Reading a nanobody's grip on a Kingella immunity protein, one swap at a time

The patch of target covered by this binder has two characters. Its centre is greasy and aromatic, built largely from helices, with arginines close by. Around that lie a strand edge carrying acidic, histidine and tyrosine side chains, and loops that include the tail end of the chain. A good partner has to fill the greasy part without leaving charges stranded, and find polar partners around it.

The target is an Immunity protein 63 domain-containing protein from Kingella, and the sequence shown may be only one domain of it. The binder is a nanobody, a single antibody domain that makes contact mostly through three loops, CDR1, CDR2 and CDR3. Every structure and every outcome here was computed by a structure prediction model scoring the interface; nothing was measured in a laboratory. Residues are numbered straight along each chain, not by an antibody scheme.

Target sequence: MFNFFRRPKILTFEQIRAETDRLRALIGAPDNVCPLLSSSFGDGSPFLRVVADGYIYANEERGHVYNERKTQDLDELLYWIMKDITFSMAVDYEVANRVPKTDFRRMLFAKDLELLGSLKPEWRERKQREYDAVLAQYPFNDEIGYKVA

Starting nanobody: QVQLQESGGGLVQAGGSLRLSCAASGRTFRNFPLGWFRQAPGKEREFVAAVLLGLGVTYYADSVKGRFTISRDNAKNTVFLQMNSLKPEDTAVYYCAGSQNILRGFGPEAYDYWGKGTQVTVSS

Predicted starting complex, target first:
């Protein structure tokens, strides 16, 4: 009976960059949208540190590190990276296609889910659950000049 | 914690202009929406405009689109509302407000941080 308790292989930064470049190409992500960074610019852009026992993905602004997350799971890391890219692309799409008197999140969420789903159906399902949770508390509202509910 | 302080309110004749400022102190982060609400006497607080700090994307209520411009100065952690072609209907207390998440939409319930407000009065 073989031993199943081996450690996950930790990829190098360059191997992760190569995979994210492949995924970016599948959705036509522009080079300037959320590039994969190996160190902080101090402006809140996310960056990736590859350490001996995993991947650390974080934001840093003006000396303050926040949203620091760690995983050994490549799929989890790729979700964190790619969801930032697809979100930025969905924001740009909504700005370019705005519909008057409509909650902007309708188009934003639909486009983000489309982009993530084209990469991996399980990533779309995960993001759908995240958006469903938001909408349960903050339903769509198409009225101009939002009012206190 | 984020603290917000408005300035630049006052009395102006219809057709005139004012520029409001909101100085943010404390930790503001990329992708936090920062914006403006207003409340006229006897009315509910309503959304005016917002900017997503990291991406610079702007949003406006239809009633002010084309007349008001929201902008930011990231170096000073400050957001501005340039109000042109002012009307008596724009008379209100204007509040700077910040949210942790643009995904919550533009209802006042989606905003966590509020300034004390600055009065804008537009005379006919």
């Amino acid at each position: 009976m073989f031993n199943f308790f081996r450690r996950p292989k930790i990829l190098t930064f360059e191997q992760i960059r190569a995979e994210t470049d492949r995924l970016r190409a599948l959705i036509g992500a522009p080079d300037n949208v959320c590039p994969l960074l190996s160190s902080s610019f101090g402006d809140g852009s996310p960056f990736l540190r590859v350490v001996a026992d995993g991947y650390i993905y974080a934001n840093e602004e003006r000396g303050h590190v926040y949203n620091e997350r760690k995983t050994q799971d490549l799929d989890e890391l790729l979700y964190w990276i790619m969801k930032d890219i697809t979100f930025s692309m969905a924001v740009d799409y909504e700005v370019a296609n705005r519909v008057p008197k409509t909650d902007f999140r309708r188009m934003l969420f639909a486009k983000d889910l489309e982009l993530l789903g084209s990469l991996k159906p399980e990533w779309r399902e995960r993001k759908q659950r995240e958006y469903d949770a938001v909408l349960a508390q903050y339903p769509f509202n198409d009225e101009i000049g939002y009012k206190v509910a | 914690q984020v603290q917000l302080q408005e300035s630049g309110g006052g009395l102006v004749q219809a057709g005139g202009s004012l520029r409001l400022s909101c100085a943010a102190s404390g930790r503001t982060f990329r992708n936090f929406p920062l914006g403006w609400f207003r409340q006229a006497p006897g009315k509910e607080r309503e959304f005016v405009a917002a900017v997503l700090l990291g991406l610079g994307v702007t949003y406006y209520a239809d009633s002010v689109k084309g007349r008001f411009t929201i902008s930011r100065d990231n170096a000073k952690n400050t957001v501005f509302l340039q109000m042109n072609s002012l009307k008596p209907e724009d008379t209100a207390v204007y509040y700077c407000a910040g949210s942790q998440n643009i995904l919550r939409g533009f209802g006042p319930e989606a905003y966590d941080y509020w300034g004390k407000g600055t009065q804008v009065t537009v005379s006919s």

In the starting design, CDR3 covered most of the helical centre: L103 sat against the target's F87, F109 and Y131, while F106 touched F104 and Y146. CDR2 lay beside it, with L55 and V57 on V91 and V95. CDR1 reached the strand edge, where R27 met H64 and F29 met Y66. Each design below changed one or two residues of the running best, called the template.

The first design carried Y59→R. Y59, at the end of CDR2, rested on the target's R98 and F104. The swap was predicted to impair binding severely, and the template stayed as it was. The model could no longer settle on a way to dock the pair, so there are no new contacts to read. A likely reason is that arginine lacks the aromatic ring that tyrosine offered to F104.

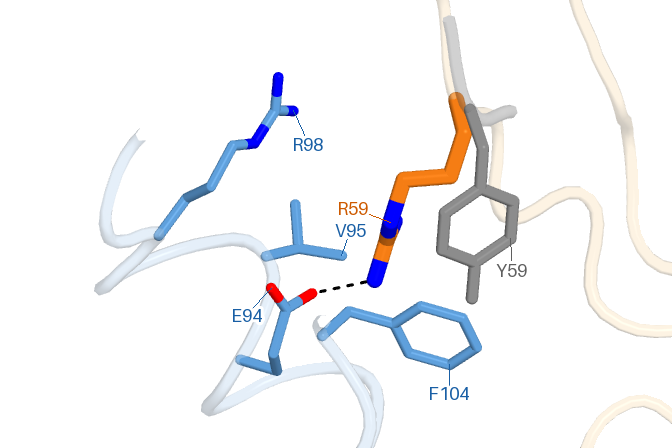
Close-up of Y59→R, with the old side chain in gray, the new one in orange and the target's E94, V95, R98 and F104 in blue. Here and below, any dashes link polar atoms that lie close in one sampled model; the text counts only contacts that most of the models share.

Next came F29→I + V57→I. In CDR1, F29 lay against the target's Y66; in CDR2, V57 touched V91 and V95. This design was predicted to bind worse than the template, which was kept. I57 held on to both valines, but I29 only grazed E61 and Y66. The whole pose shifted, and hydrogen bonds from R27 to H64, R30 to S45 and the backbone of T58 to R98 disappeared. Losing the ring at position 29 may have loosened the strand edge, though the two swaps cannot be judged separately.

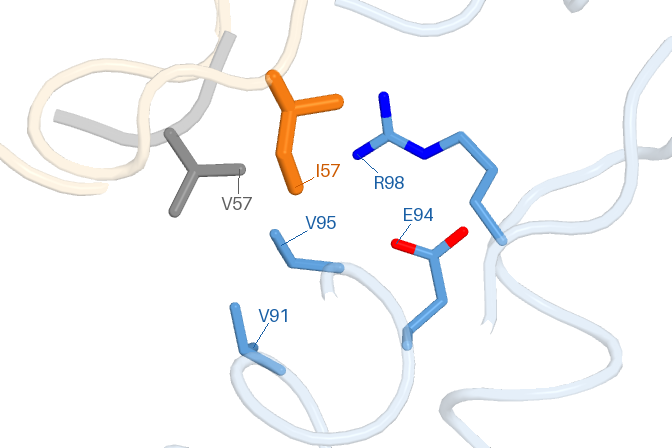
Close-up of V57→I, with the target's V91, E94, V95 and R98.

T28→R + R104→V paired a CDR1 change with a CDR3 change. T28 had only light contact with the target's E61, whereas R104 lay along Y138. The design underperformed the template by a wide margin in silico and was not carried forward. No dependable docked arrangement emerged, so the contacts cannot say which swap did the damage. One possibility is that valine was too short to replace arginine's long side chain against Y138.

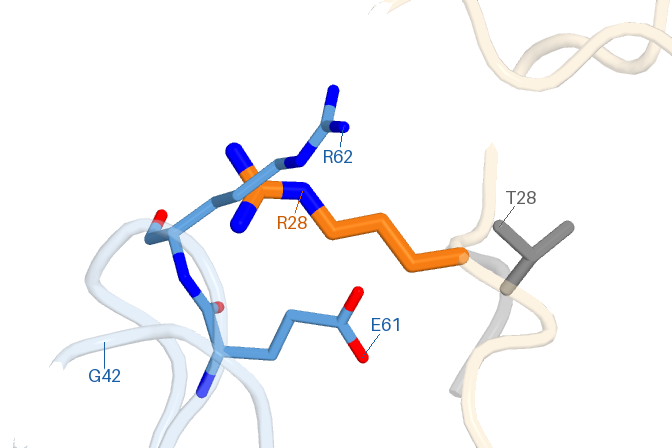
Close-up of T28→R, laid onto the earlier design's pose, with the target's G42, E61 and R62.

L103→F enlarged a side chain at the heart of CDR3. L103 touched the target's F87, F109 and Y131, and its backbone hydrogen-bonded to R105. Phenylalanine made for a far poorer predicted binder, so leucine stayed in the template. The model again failed to place the complex with confidence. The bulkier ring was probably too large for the space between these helical residues.

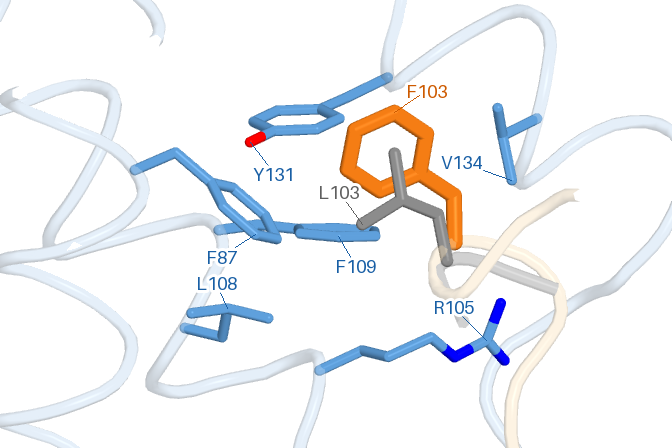
Close-up of L103→F, with the target's F87, R105, L108, F109, Y131 and V134.

F106→L trimmed another greasy CDR3 residue. F106 leaned on the target's F104 and Y146. The design was predicted to bind better than the starting nanobody and became the new template. L106 kept F104 but let go of Y146, which D62 of the binder's framework now touched instead. R30 gained contacts with D43 and E61, while R27 lost its packing against H64. A smaller greasy side chain seems to be enough beside F104.

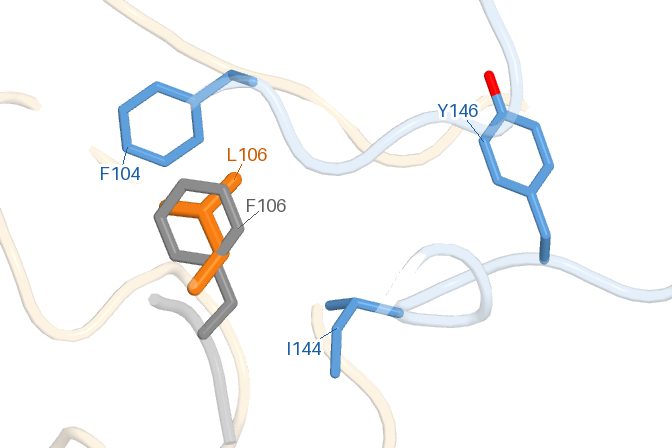
Close-up of F106→L, with the target's F104, I144 and Y146.

L103→T returned to the centre of CDR3. In the new template, L103 touched F87, F109, Y131 and V134 on the target, with its backbone still bonded to R105. Threonine was expected to help binding, and the design took over as template. T103 kept F87, F109 and the backbone hydrogen bond but gave up Y131 and V134. The neighbouring R104 added a backbone hydrogen bond to R105, and D62 lost Y146. Fewer contacts do not explain a gain by themselves; a smaller side chain may simply fit this spot with less strain.

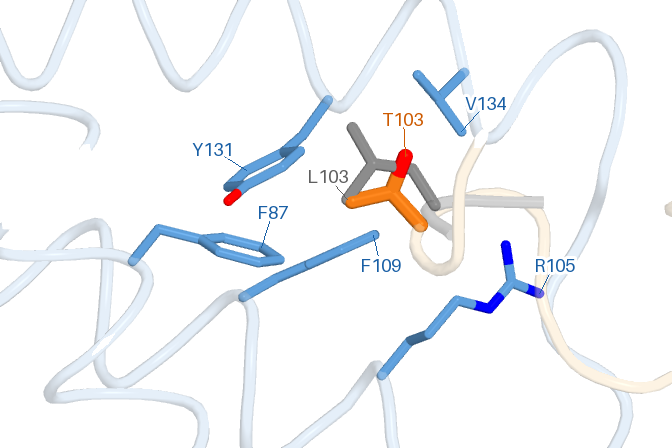
Close-up of L103→T, with the target's F87, R105, F109, Y131 and V134.

N31→R placed a long, positively charged side chain in CDR1. N31 had only brushed the target's Y66. In silico the design came out level with the template, which was retained. R31 found no lasting partner on the target. R30 lost its contact with D43 and its hydrogen bond to that residue's backbone, and the backbone of N74 lost its bond to R62. Why these losses cost so little is not clear from the contacts.

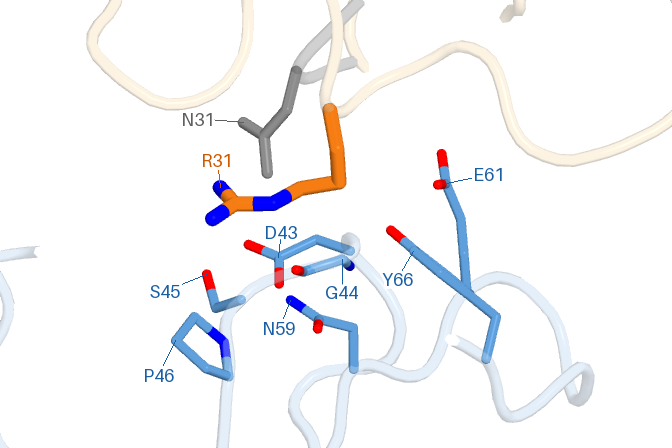
Close-up of N31→R, with the target's D43, G44, S45, P46, N59, E61 and Y66.

Y59→D put an acid at the CDR2 position where tyrosine still touched R98 and F104. The design was predicted to bind far worse, and Y59 remained. D59 merely skimmed the target's G145, losing both former partners. T28 gained a hydrogen bond to E61, but R30 lost its hold on D43 and its backbone bond to E61. Aspartate's opposite charge to R98 evidently did not make up for the missing aromatic surface, at least in the model.

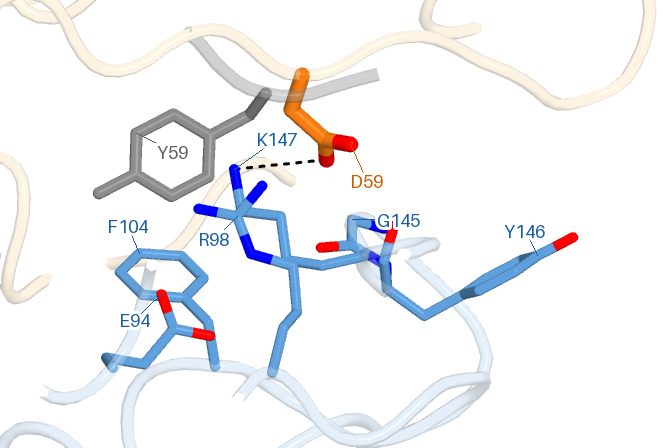
Close-up of Y59→D, with the target's E94, R98, F104, G145, Y146 and K147.

Y59→W + G107→E joined a larger aromatic in CDR2 to a new acid in CDR3. Y59 had R98 and F104 as partners, and G107 lightly met the target's I144. Together the swaps were predicted to improve binding, and both entered the template. W59 stayed on F104 but left R98. E107 hydrogen-bonded to N141 and lay against N141 and I144. N74 also gained a hydrogen bond to E61, and A110 a contact with Y138, while R30 lost its bond to the D43 backbone. An aromatic ring on F104 and a polar partner for N141 both make chemical sense, but the gain cannot be divided between them.

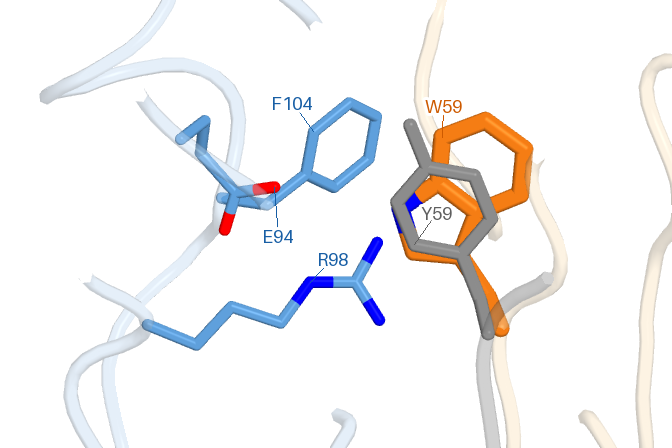
Close-up of Y59→W, with the target's E94, R98 and F104.

T103→N + A110→R altered two CDR3 positions. T103 held F87 and F109 and bonded to R105 through its backbone; A110 rested on the target's Y138. The pair was expected to hurt binding badly, and the template was left alone. The model gave no trustworthy placement. Swapping tiny alanine for long, charged arginine may have crowded the area by Y138, but T103→N could equally be to blame.

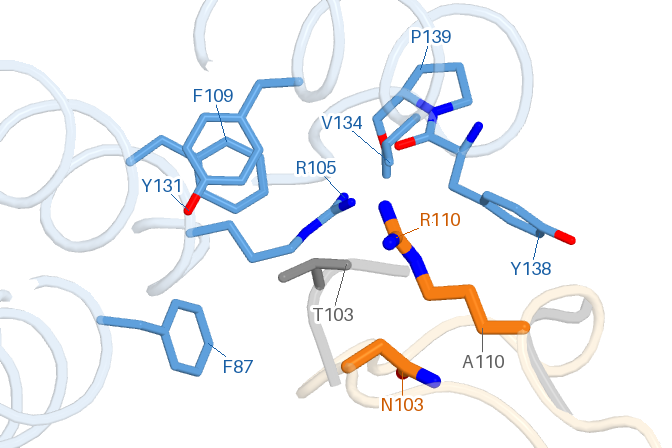
Close-up of T103→N + A110→R, laid onto the earlier design's pose, with the target's F87, R105, F109, Y131, V134, Y138 and P139.

G105→L gave a side chain to a CDR3 glycine that lightly touched F104 and R105 on the target. This design proved a much poorer predicted binder and was set aside. Its docking could not be resolved with any certainty. Glycine has no side chain, so leucine's bulk probably had nowhere to go.

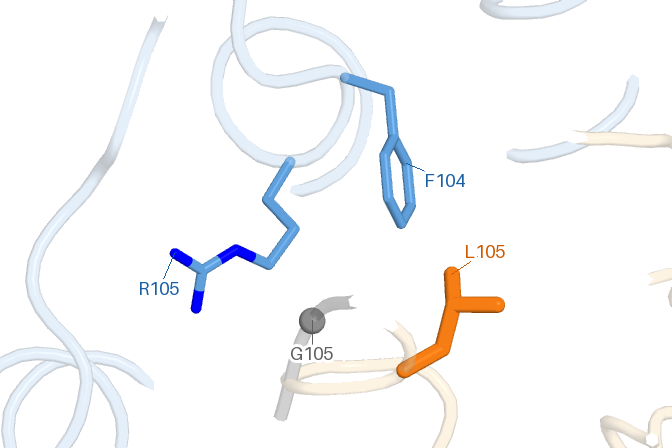
Close-up of G105→L, with the target's F104 and R105.

G105→A + L106→P changed the same glycine together with its neighbour. G105 skirted the target's F104 and R105, and L106 sat on F104. Again the design fell far behind the template in silico, and neither swap was kept. No reliable pose was found. Proline's rigid ring may have bent the loop out of shape, but the contribution of alanine is unknown.

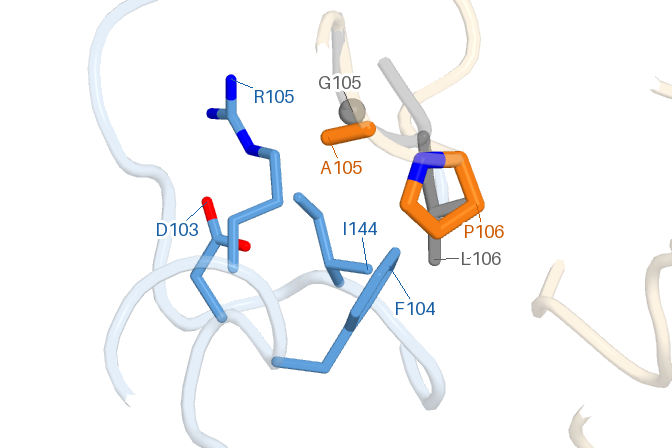
Close-up of G105→A + L106→P, with the target's D103, F104, R105 and I144.

T103→L brought leucine back to a position where threonine touched F87 and F109 and made its backbone bond to R105. In this template, leucine was predicted to bind worse, so threonine stayed. L103 kept those interactions and even regained Y131. Elsewhere, however, I102 lost F87 and A110 lost Y138. The extra bulk may have pushed its neighbours off their partners.

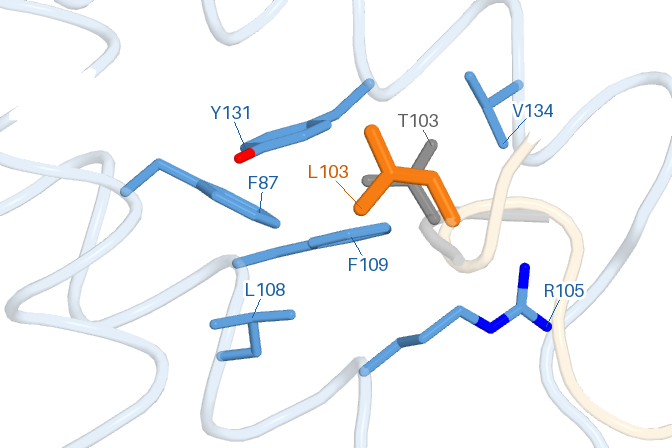
Close-up of T103→L, with the target's F87, R105, L108, F109, Y131 and V134.

T103→Y + R104→F set two aromatics side by side in CDR3. T103 had the contacts just described, while R104 lay on the target's Y138 and bonded to R105 through its backbone. Predicted binding dropped steeply, and the template held. The modelled complex had no dependable arrangement. Tyrosine's size at position 103 is a plausible cause, though R104→F was never tested alone.

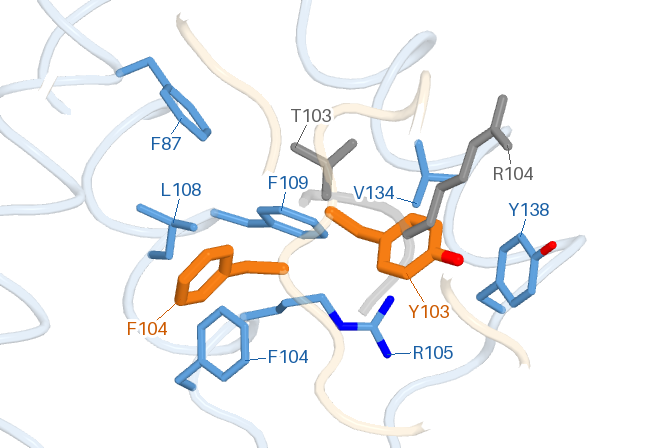
Close-up of T103→Y + R104→F, with the target's F87, F104, R105, L108, F109, V134 and Y138.

R27→H exchanged one basic CDR1 residue for another. R27 lay against the target's H64. The design matched the template closely in silico, and R27 was retained. H27 stayed on H64 and added a hydrogen bond to it. That bond brought no clear predicted benefit, and the contacts do not show why.

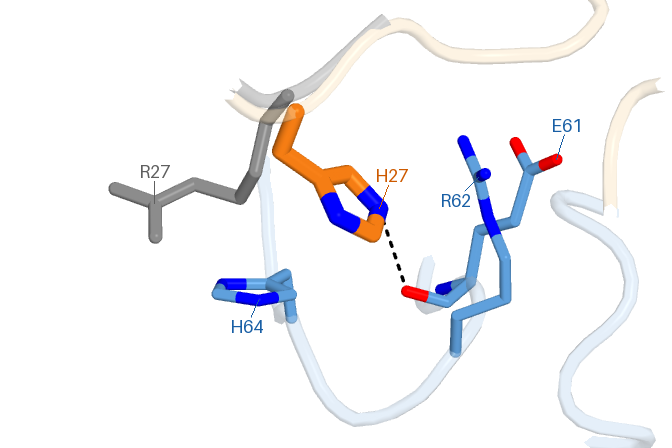
Close-up of R27→H, with the target's E61, R62 and H64.

The best design overall was therefore the template built from F106→L, L103→T and the pair Y59→W + G107→E. It is predicted to bind far better than the starting nanobody, with a confidently modelled interface.

Best design: QVQLQESGGGLVQAGGSLRLSCAASGRTFRNFPLGWFRQAPGKEREFVAAVLLGLGVTWYADSVKGRFTISRDNAKNTVFLQMNSLKPEDTAVYYCAGSQNITRGLEPEAYDYWGKGTQVTVSS

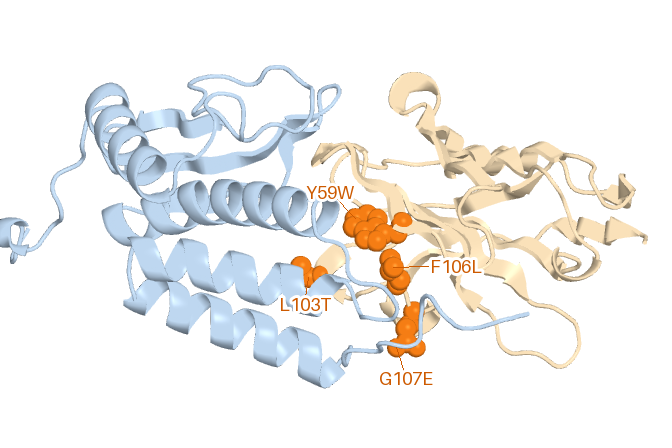
The whole final complex, with the target in pale blue, the binder in pale orange and the side chains that differ from the start shown as orange spheres.

What does this target want from a binder? The predictions favor an aromatic side chain at position 59, resting on the target's F104: tyrosine and tryptophan both served, while arginine and aspartate fared far worse. At 103 they favor something small. Threonine outdid leucine in two templates, and phenylalanine was much worse than leucine, so contact count is a poor guide there. The backbone bond from 103 to R105 is worth preserving.

Next to it, 105 is best left as glycine; leucine was strongly disfavored, and alanine was tried only alongside proline. At 106, leucine is preferred to phenylalanine, and proline looks risky. Glutamate at 107 has a sensible partner in N141, but its share of the gain is unproven. Keeping R104 and A110 against Y138 is the cautious choice, since their replacements failed only in company.

CDR1 looks more forgiving at 27 and 31, where new basic side chains changed little. F29 on the strand edge, and V57 on V91 and V95, are reasonable to keep, although they were tested only together. Above all, the predictions warn against adding bulk in the middle of CDR3 and against trading the aromatic at 59 for a charge.